A phenylalanine projecting from a loop of a Bacillaceae acylphosphatase was the landmark of this site, where it met aromatic residues from both chains of an antibody Fv. Nearby lay a glycine-containing loop, a helix and several basic side chains.

Target sequence: MIVHIIFDGRVQGVGFRYSVMQKALEYGINGWVRNNDDGTVEMEGEGTEEQVKMFVESLRTWPNRFIKVTNKKITYLEVEKGYKKFSIVG

Starting antibody: VH: QVQLQESGPGLVKPSQTLSLTCSFSGFSVSSSSFQAGWIRQPSGKGLEWLAHIFSDGDAYYNPSLKSRLTISKDTSKNQVSLKITSVTAADTAVYFCARIHDNDEAHDSWGQGTLVTVSS VL: DIQMTQSTSSLSASVGDRVTITCRASQSILGMLNWYQQKPGKAVKLLIYWASKLQSGVPSRFSGSGSGTDYTLTISSLQQEDFATYFCQQNAGGGYTFGQGTKLEIK

In silico complex, binder last:
């Protein structure tokens, strides 16, 4: 299962991409995360349905007090892309 | 080219309020990506983060000093300011302002620092 | 708060040497680690961000590595202008904490 998310808010310049990567590692999610030029952060994560569900639930809270997520656009795809690691790509 | 210049009183007496300003040139504090803060260094010691301000005016402070610190920004003067109340000799340090912009994660531009001495 | 430790406060080296400076975090910071250079009378300079990314305008002889709690700054061939104090900084915990610094001196 693939989850694709666009995050809006105070999500650049605040350690957000590393926080997403930390959550991905905790739940066994492979994929990528990047800063977009419009100030949003975009990610794609791959795992089992249970792993993806738990990972997405973890995105409700952020221990870094500088992070403020104001919106998440979440799309699910029932495909496999075969990601082998989780990378910050931009 | 972005430059930051700290300005401070040089000498402050104990129990008074220390006021510092950081003037930006080549960059606007009104920018939506603007964030900046204050860091200090006592003589012969390491760097201590004090305060940070975002473009929306939200301010964050070092928890050990929070009750004495106020950071603010003045868009008309293109400045960021720091106040430290009830100063003691322990507040004697070089005070730096620094910005986060080009890499979104680190203080990529610093001022040269201004020495403040707290002495009777 | 996340504590940053630089176990070596002072280090002597010669021009041309390979120099490694270490930094340890009190908990995993997943590469949210920056390196700064400080010289007397000059503004502090960012060298490395995200543990390993070279800041624009910094010579390629500087490199960073590490993961989890353990990080290093490496200067592959030391130049005269590299004698300075080096600080690590974490930005993982919703604030910033610095190591106490490592002073690199001419031998």
């Amino acid at each position: 299962m693939i989850v694709h998310i666009i995050f809006d808010g105070r999500v650049q310049g605040v350690g957000f991409r590393y926080s997403v990567m930390q959550k991905a590692l905790e739940y066994g999610i492979n994929g990528w995360v990047r800063n977009n030029d419009d100030g949003t952060v975009e990610m794609e994560g791959e795992g089992t349905e249970e792993q993806v569900k738990m990972f997405v639930e973890s995105l409700r809270t952020w221990p870094n007090r500088f992070i403020k997520v104001t919106n998440k656009k979440i799309t699910y795809l029932e495909v496999e892309k075969g990601y082998k690691k989780f990378s910050i790509v931009g | 080219q972005v430059q930051l210049q700290e300005s401070g009183p040089g000498l402050v007496k104990p129990s008074q309020t220390l006021s510092l300003t950081c003037s930006f040139s080549g960059f606007s504090v009104s920018s939506s990506s603007f964030q900046a803060g204050w860091i200090r260094q006592p003589s012969g010691k390491g760097l201590e983060w004090l305060a940070h301000i975002f473009s929306d005016g939200d301010a964050y402070y070092n928890p050990s000093l929070k009750s004495r610190l106020t950071i603010s920004k003045d868009t008309s003067k293109n400045q960021v300011s720091l106040k430290i109340t009830s100063v003691t000799a322990a507040d004697t340090a070089v005070y730096f302002c620094a910005r986060i912009h080009d890499n979104d994660e680190a203080h990529d531009s610093w001022g040269q620092g201004t020495l403040v001495t707290v002495s009777s | 708060d996340i504590q940053m430790t630089q176990s070596t406060s002072s280090l002597s080296a010669s021009v041309g040497d390979r120099v490694t400076i270490t930094c340890r975090a009190s908990q995993s910071i997943l590469g949210m680690l920056n390196w700064y250079q400080q010289k007397p009378g000059k503004a502090v300079k960012l060298l490395i961000y995200w543990a390993s990314k070279l800041q624009s305008g910094v010579p390629s002889r500087f490199s960073g590595s590490g993961s989890g709690t353990d990080y290093t700054l490496t200067i592959s061939s030391l130049q005269q202008e590299d004698f300075a104090t080096y600080f690590c900084q974490q930005n993982a915990g919703g604030g910033y904490t610095f190591g106490q610094g490592t002073k690199l001196e001419i031998k």

All structures and changes in binding were computed predictions, not laboratory measurements. Residues are numbered sequentially along each chain, not by an antibody scheme.

The first design carried light-chain A92Y, at a CDR-L3 alanine that only grazed target Asn64. It was a better predicted binder and became the baseline. The tyrosine rested against target Pro63, probably supplying a ring-to-ring contact beyond alanine's reach.

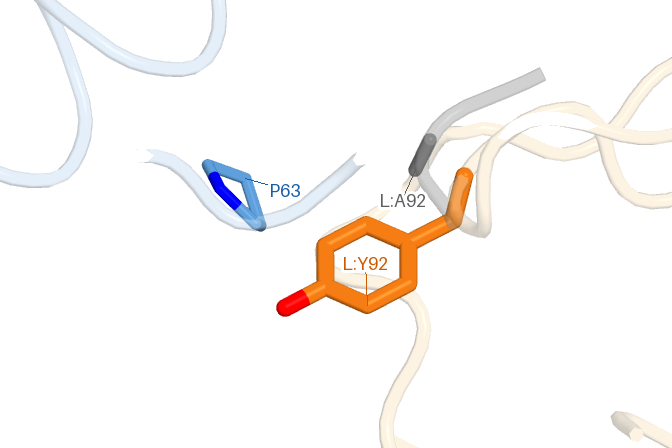
Light-chain A92Y beside target Pro63, with the old side chain gray, the new one orange and the target blue. Here and below, any dashes link polar atoms that lie close in one sampled model; the text goes by what most predictions agree on, which may be fewer bonds.

Heavy-chain Q35Y replaced a CDR-H1 glutamine that hydrogen-bonded to the backbone of target Gly13. The mutation was predicted to be severely damaging. No reliable binding arrangement emerged, perhaps because the ring was too bulky to fit beside this loop.

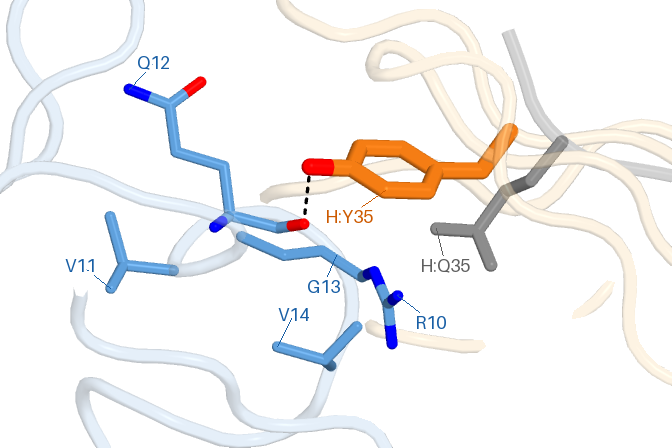
Heavy-chain Q35Y with the target segment from Arg10 to Val14.

In CDR-H2, heavy-chain D58L removed an aspartate that formed salt bridges with target Arg10 and Lys68. This was predicted to weaken binding greatly, and the antibody could not be placed with confidence. Leucine presumably left those positive charges without a needed partner.

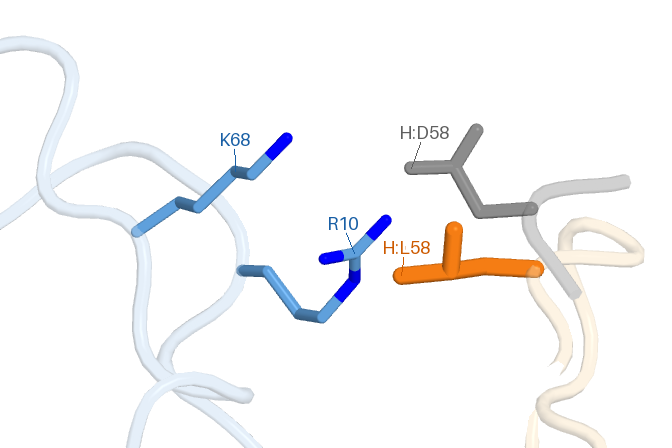
Heavy-chain D58L with target Arg10 and Lys68.

Heavy-chain Y60M changed a nearby tyrosine that hydrogen-bonded to target Arg10 and lay against Arg65 and Phe66. The design was a far poorer predicted binder, with no dependable model of the complex. A flexible methionine probably could not stand in for the flat ring and its hydroxyl.

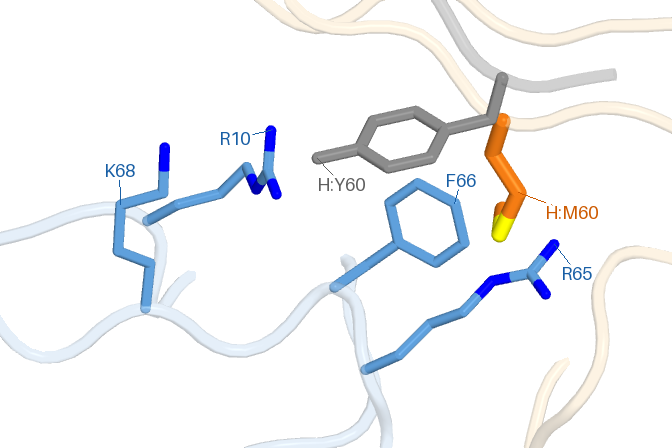
Heavy-chain Y60M among target Arg10, Arg65, Phe66 and Lys68.

Light-chain G94Y added a ring to a CDR-L3 glycine whose backbone hydrogen-bonded to target Arg65. It was predicted to be deleterious, so the baseline still carried only light-chain A92Y. The new tyrosine touched target Arg65 and Phe66, but heavy-chain Tyr60 lost its packing against that arginine, suggesting that one contact had displaced another.

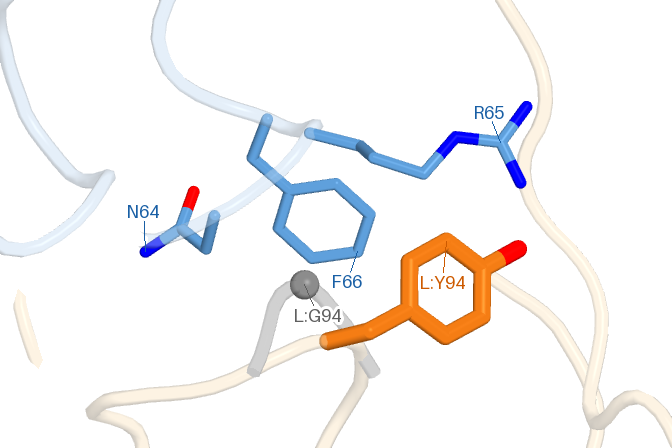
Light-chain G94Y with target Asn64, Arg65 and Phe66.

The adjacent glycine, in faint contact with target Asn64 and Arg65, was changed by light-chain G93N. This mutation was predicted to be beneficial and was retained. The asparagine only brushed target Pro63, Asn64 and Arg65, while light-chain Met32 gained contact with target Ser19. The benefit may therefore have come indirectly, through loop positioning.

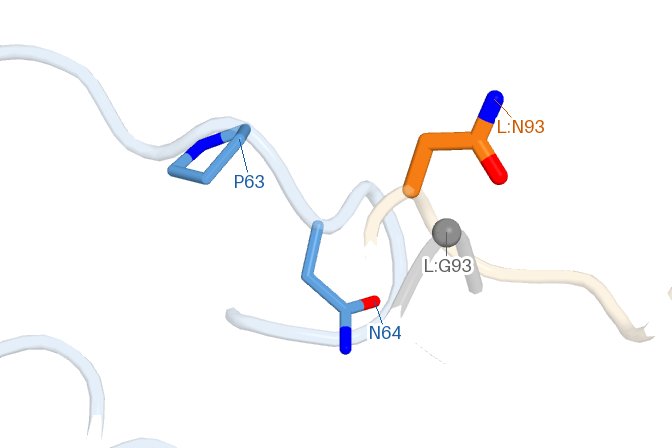
Light-chain G93N near target Pro63 and Asn64.

The next design combined heavy-chain D102P/light-chain L30S. The CDR-H3 aspartate had no persistent target contact, and the CDR-L1 leucine skimmed target Tyr18 and Gln22. The pair was predicted to strengthen binding, and both entered the baseline. The proline packed against target Gln12 and its backbone hydrogen-bonded to Arg17, whereas the serine stayed peripheral. New hydrogen bonds also joined heavy-chain Glu105 and light-chain Asn93 to the target backbone at Val14 and Arg65, respectively. Proline may have stiffened CDR-H3, but neither mutation was tested alone.

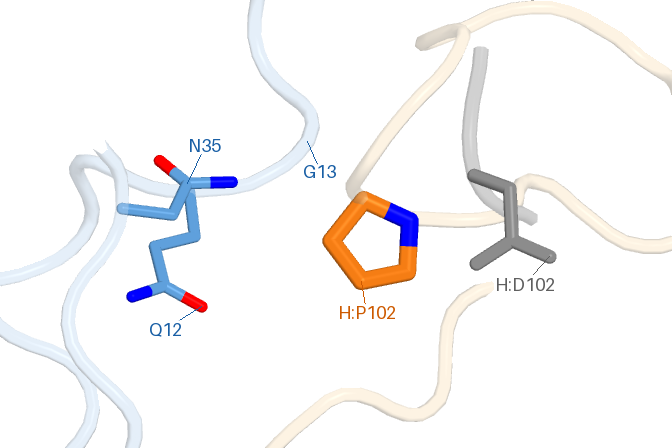
Heavy-chain D102P with target Gln12, Gly13 and Asn35.

Heavy-chain S32R lengthened a CDR-H1 serine that had no stable contact with the target. The change was predicted to be neutral and was not kept. Arginine formed a salt bridge with target Asp8, hydrogen-bonded to the backbones of Gly9 and Asp38, and touched Gly39. The cost of ordering and desolvating a long side chain may have cancelled these gains.

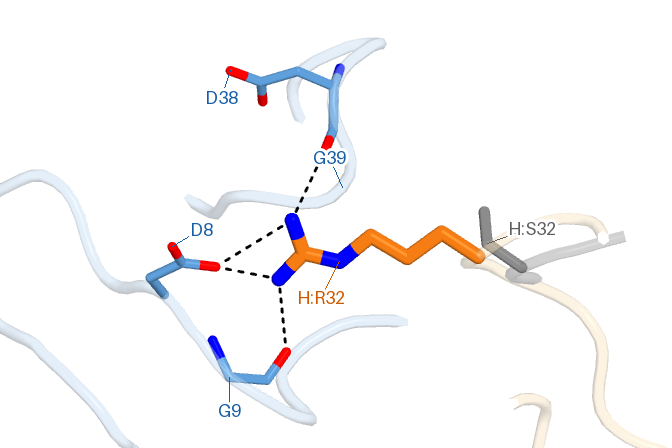
Heavy-chain S32R with target Asp8, Gly9, Asp38 and Gly39.

Heavy-chain Y60T returned to the tyrosine spanning target Arg10, Arg65 and Phe66. It was predicted to be harmful and was set aside. Of those partners threonine retained only Phe66, and neighboring heavy-chain Phe54 and Asp58 also lost some packing. Together with the methionine result, this suggested that the position needed tyrosine's reach and shape.

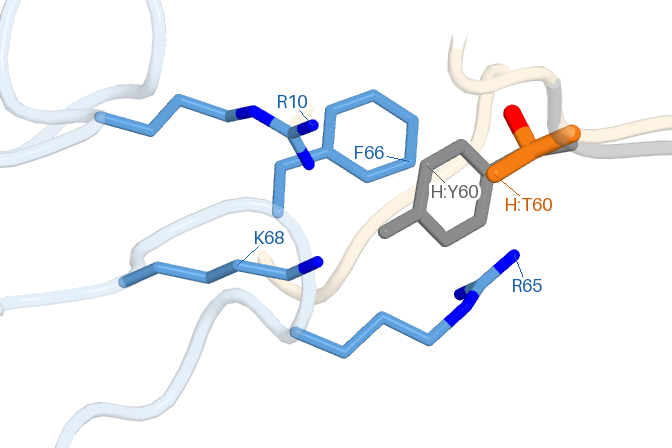
Heavy-chain Y60T among target Arg10, Arg65, Phe66 and Lys68.

Heavy-chain F54D/E105N altered two loops at once. The phenylalanine had packed against target Arg10, Val14 and Phe66, while the glutamate paired with target Arg17 and hydrogen-bonded to the backbones of Val14 and Gly15. The result was a much poorer predicted binder whose placement was uncertain. Loss of hydrophobic packing, loss of the salt bridge, or both could have been responsible.

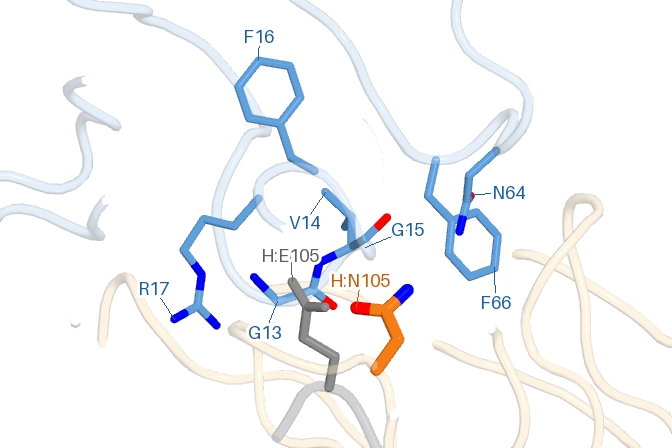
Heavy-chain E105N, with the variant superimposed on the earlier design's pose, near target Gly13 to Arg17, Asn64 and Phe66.

Light-chain M32W enlarged a CDR-L1 methionine lying against target Tyr18. It was predicted to weaken binding, and methionine stayed. Tryptophan contacted target Gly15 and Asn64 instead. Although hydrogen bonds appeared elsewhere, those from heavy-chain Glu105 to target Val14 and from light-chain Asn93 to target Arg65 disappeared, as though the larger ring had shifted the fit.

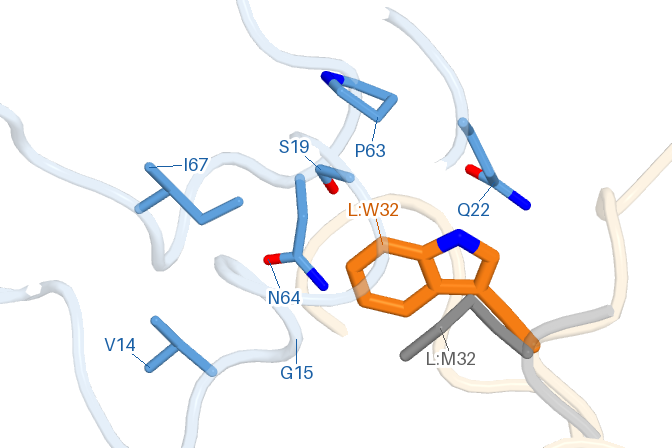
Light-chain M32W with target residues including Gly15, Ser19, Gln22 and Asn64.

Light-chain G94N placed an amide on the glycine whose backbone now bonded to target Asn64 and Arg65. This was predicted to be highly deleterious. Asparagine made its own contacts with target Arg65, but the backbone bond between that residue and light-chain Asn93 was lost. Since tyrosine had also fared poorly here, glycine's small size or conformational freedom probably mattered.

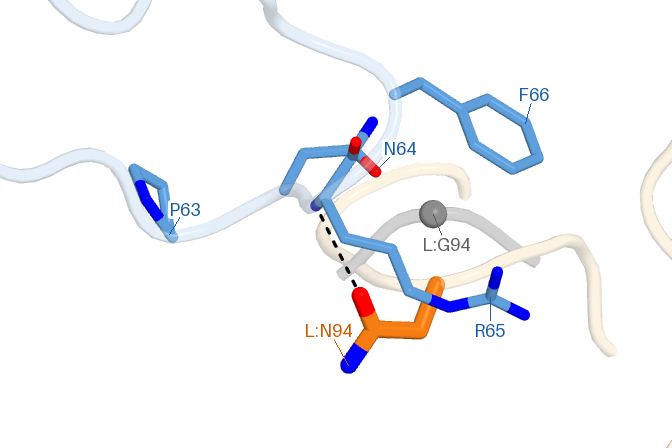
Light-chain G94N beside the target loop from Pro63 to Phe66.

Heavy-chain E105D shortened the acidic side chain that engaged target Arg17 and the backbones of Val14 and Gly15. The mutation was predicted to be advantageous and joined the baseline. Aspartate kept those interactions and added a hydrogen bond to the backbone of target Gly13. Heavy-chain Ile100 and Pro102 also gained contacts with that glycine, and heavy-chain Asn103 with target Asn35, although CDR-H2 lost some packing. The shorter acid probably drew CDR-H3 closer while nesting among the target's backbone amides.

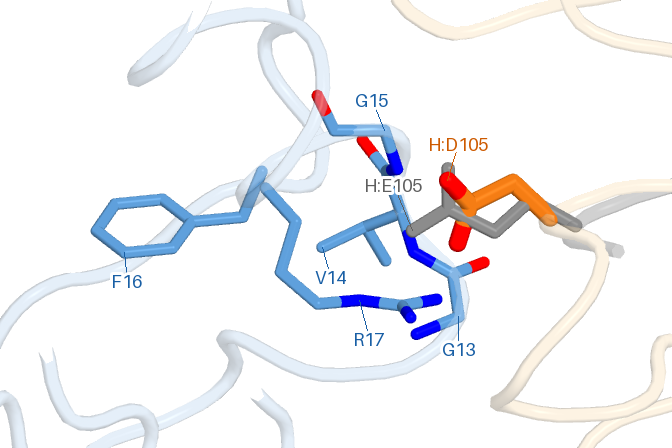
Heavy-chain E105D with the target segment from Gly13 to Arg17.

Heavy-chain P102H replaced the proline that lay against target Gln12 and bonded through its backbone to Gly13, Arg17 and Asn35. The exchange was predicted to be tolerated without gain, so proline remained. Histidine made the same contacts, implying that backbone placement mattered more than proline's rigidity.

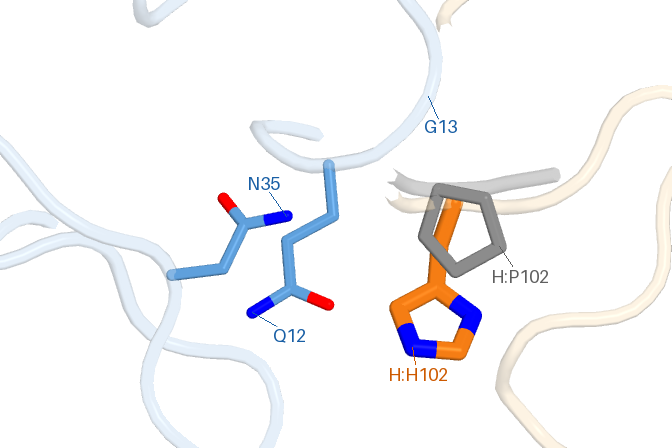
Heavy-chain P102H with target Gln12, Gly13 and Asn35.

Heavy-chain Q35S trimmed the glutamine that by then hydrogen-bonded to the backbones of target Gln12 and Gly13. It was predicted to be harmless but was not adopted. Serine made no lasting target contact, while heavy-chain Tyr60 gained packing against target Arg10. The glutamine's bonds thus seemed dispensable, which pointed to bulk as the earlier problem with tyrosine at this position.

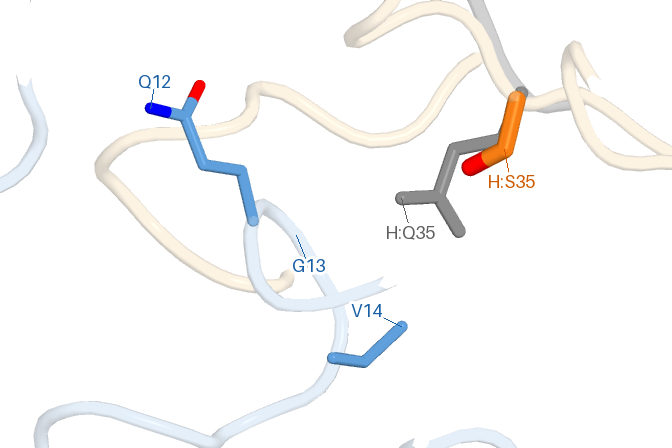
Heavy-chain Q35S with target Gln12, Gly13 and Val14.

The best design combined heavy-chain D102P/E105D with light-chain L30S/A92Y/G93N. It was a far better predicted binder than the starting antibody, and its interface was modelled with confidence.

Final antibody: VH: QVQLQESGPGLVKPSQTLSLTCSFSGFSVSSSSFQAGWIRQPSGKGLEWLAHIFSDGDAYYNPSLKSRLTISKDTSKNQVSLKITSVTAADTAVYFCARIHPNDDAHDSWGQGTLVTVSS VL: DIQMTQSTSSLSASVGDRVTITCRASQSISGMLNWYQQKPGKAVKLLIYWASKLQSGVPSRFSGSGSGTDYTLTISSLQQEDFATYFCQQNYNGGYTFGQGTKLEIK

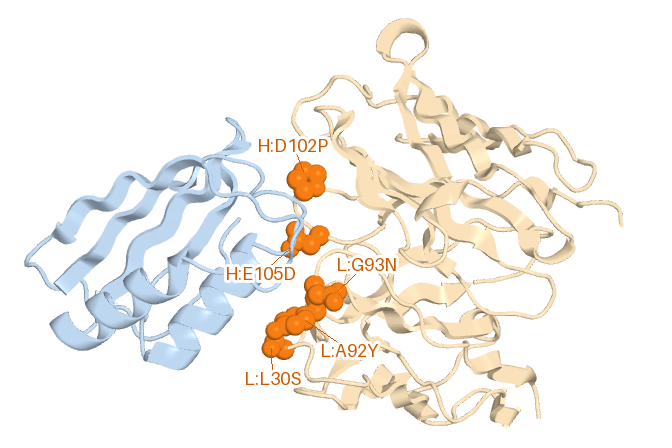
The final complex, with the target pale blue, the antibody pale orange and the mutated side chains as orange spheres.

For this target, the predictions favored acidic side chains facing its basic patches. Heavy-chain Asp56 and Asp58 met target Arg10, the latter also reaching Lys68, and aspartate at heavy-chain 105 suited target Arg17 and the Gly13 to Gly15 backbone better than glutamate did. Aromatic rings supplied much of the packing: heavy-chain Phe54 and Tyr60 and light-chain Tyr96 surrounded target Phe66, light-chain Tyr92 covered target Pro63, and light-chain Trp50 joined Met32 against target Tyr18.

The predictions also favored close backbone contact, with asparagine at light-chain 93, glycine at light-chain 94, and either proline or histidine at heavy-chain 102. They argued against large rings at heavy-chain 35 or light-chain 32, a side chain at light-chain 94, and loss of the acid at heavy-chain 58 or the tyrosine at heavy-chain 60. Added contacts alone did not ensure better predicted binding, especially when they displaced existing ones.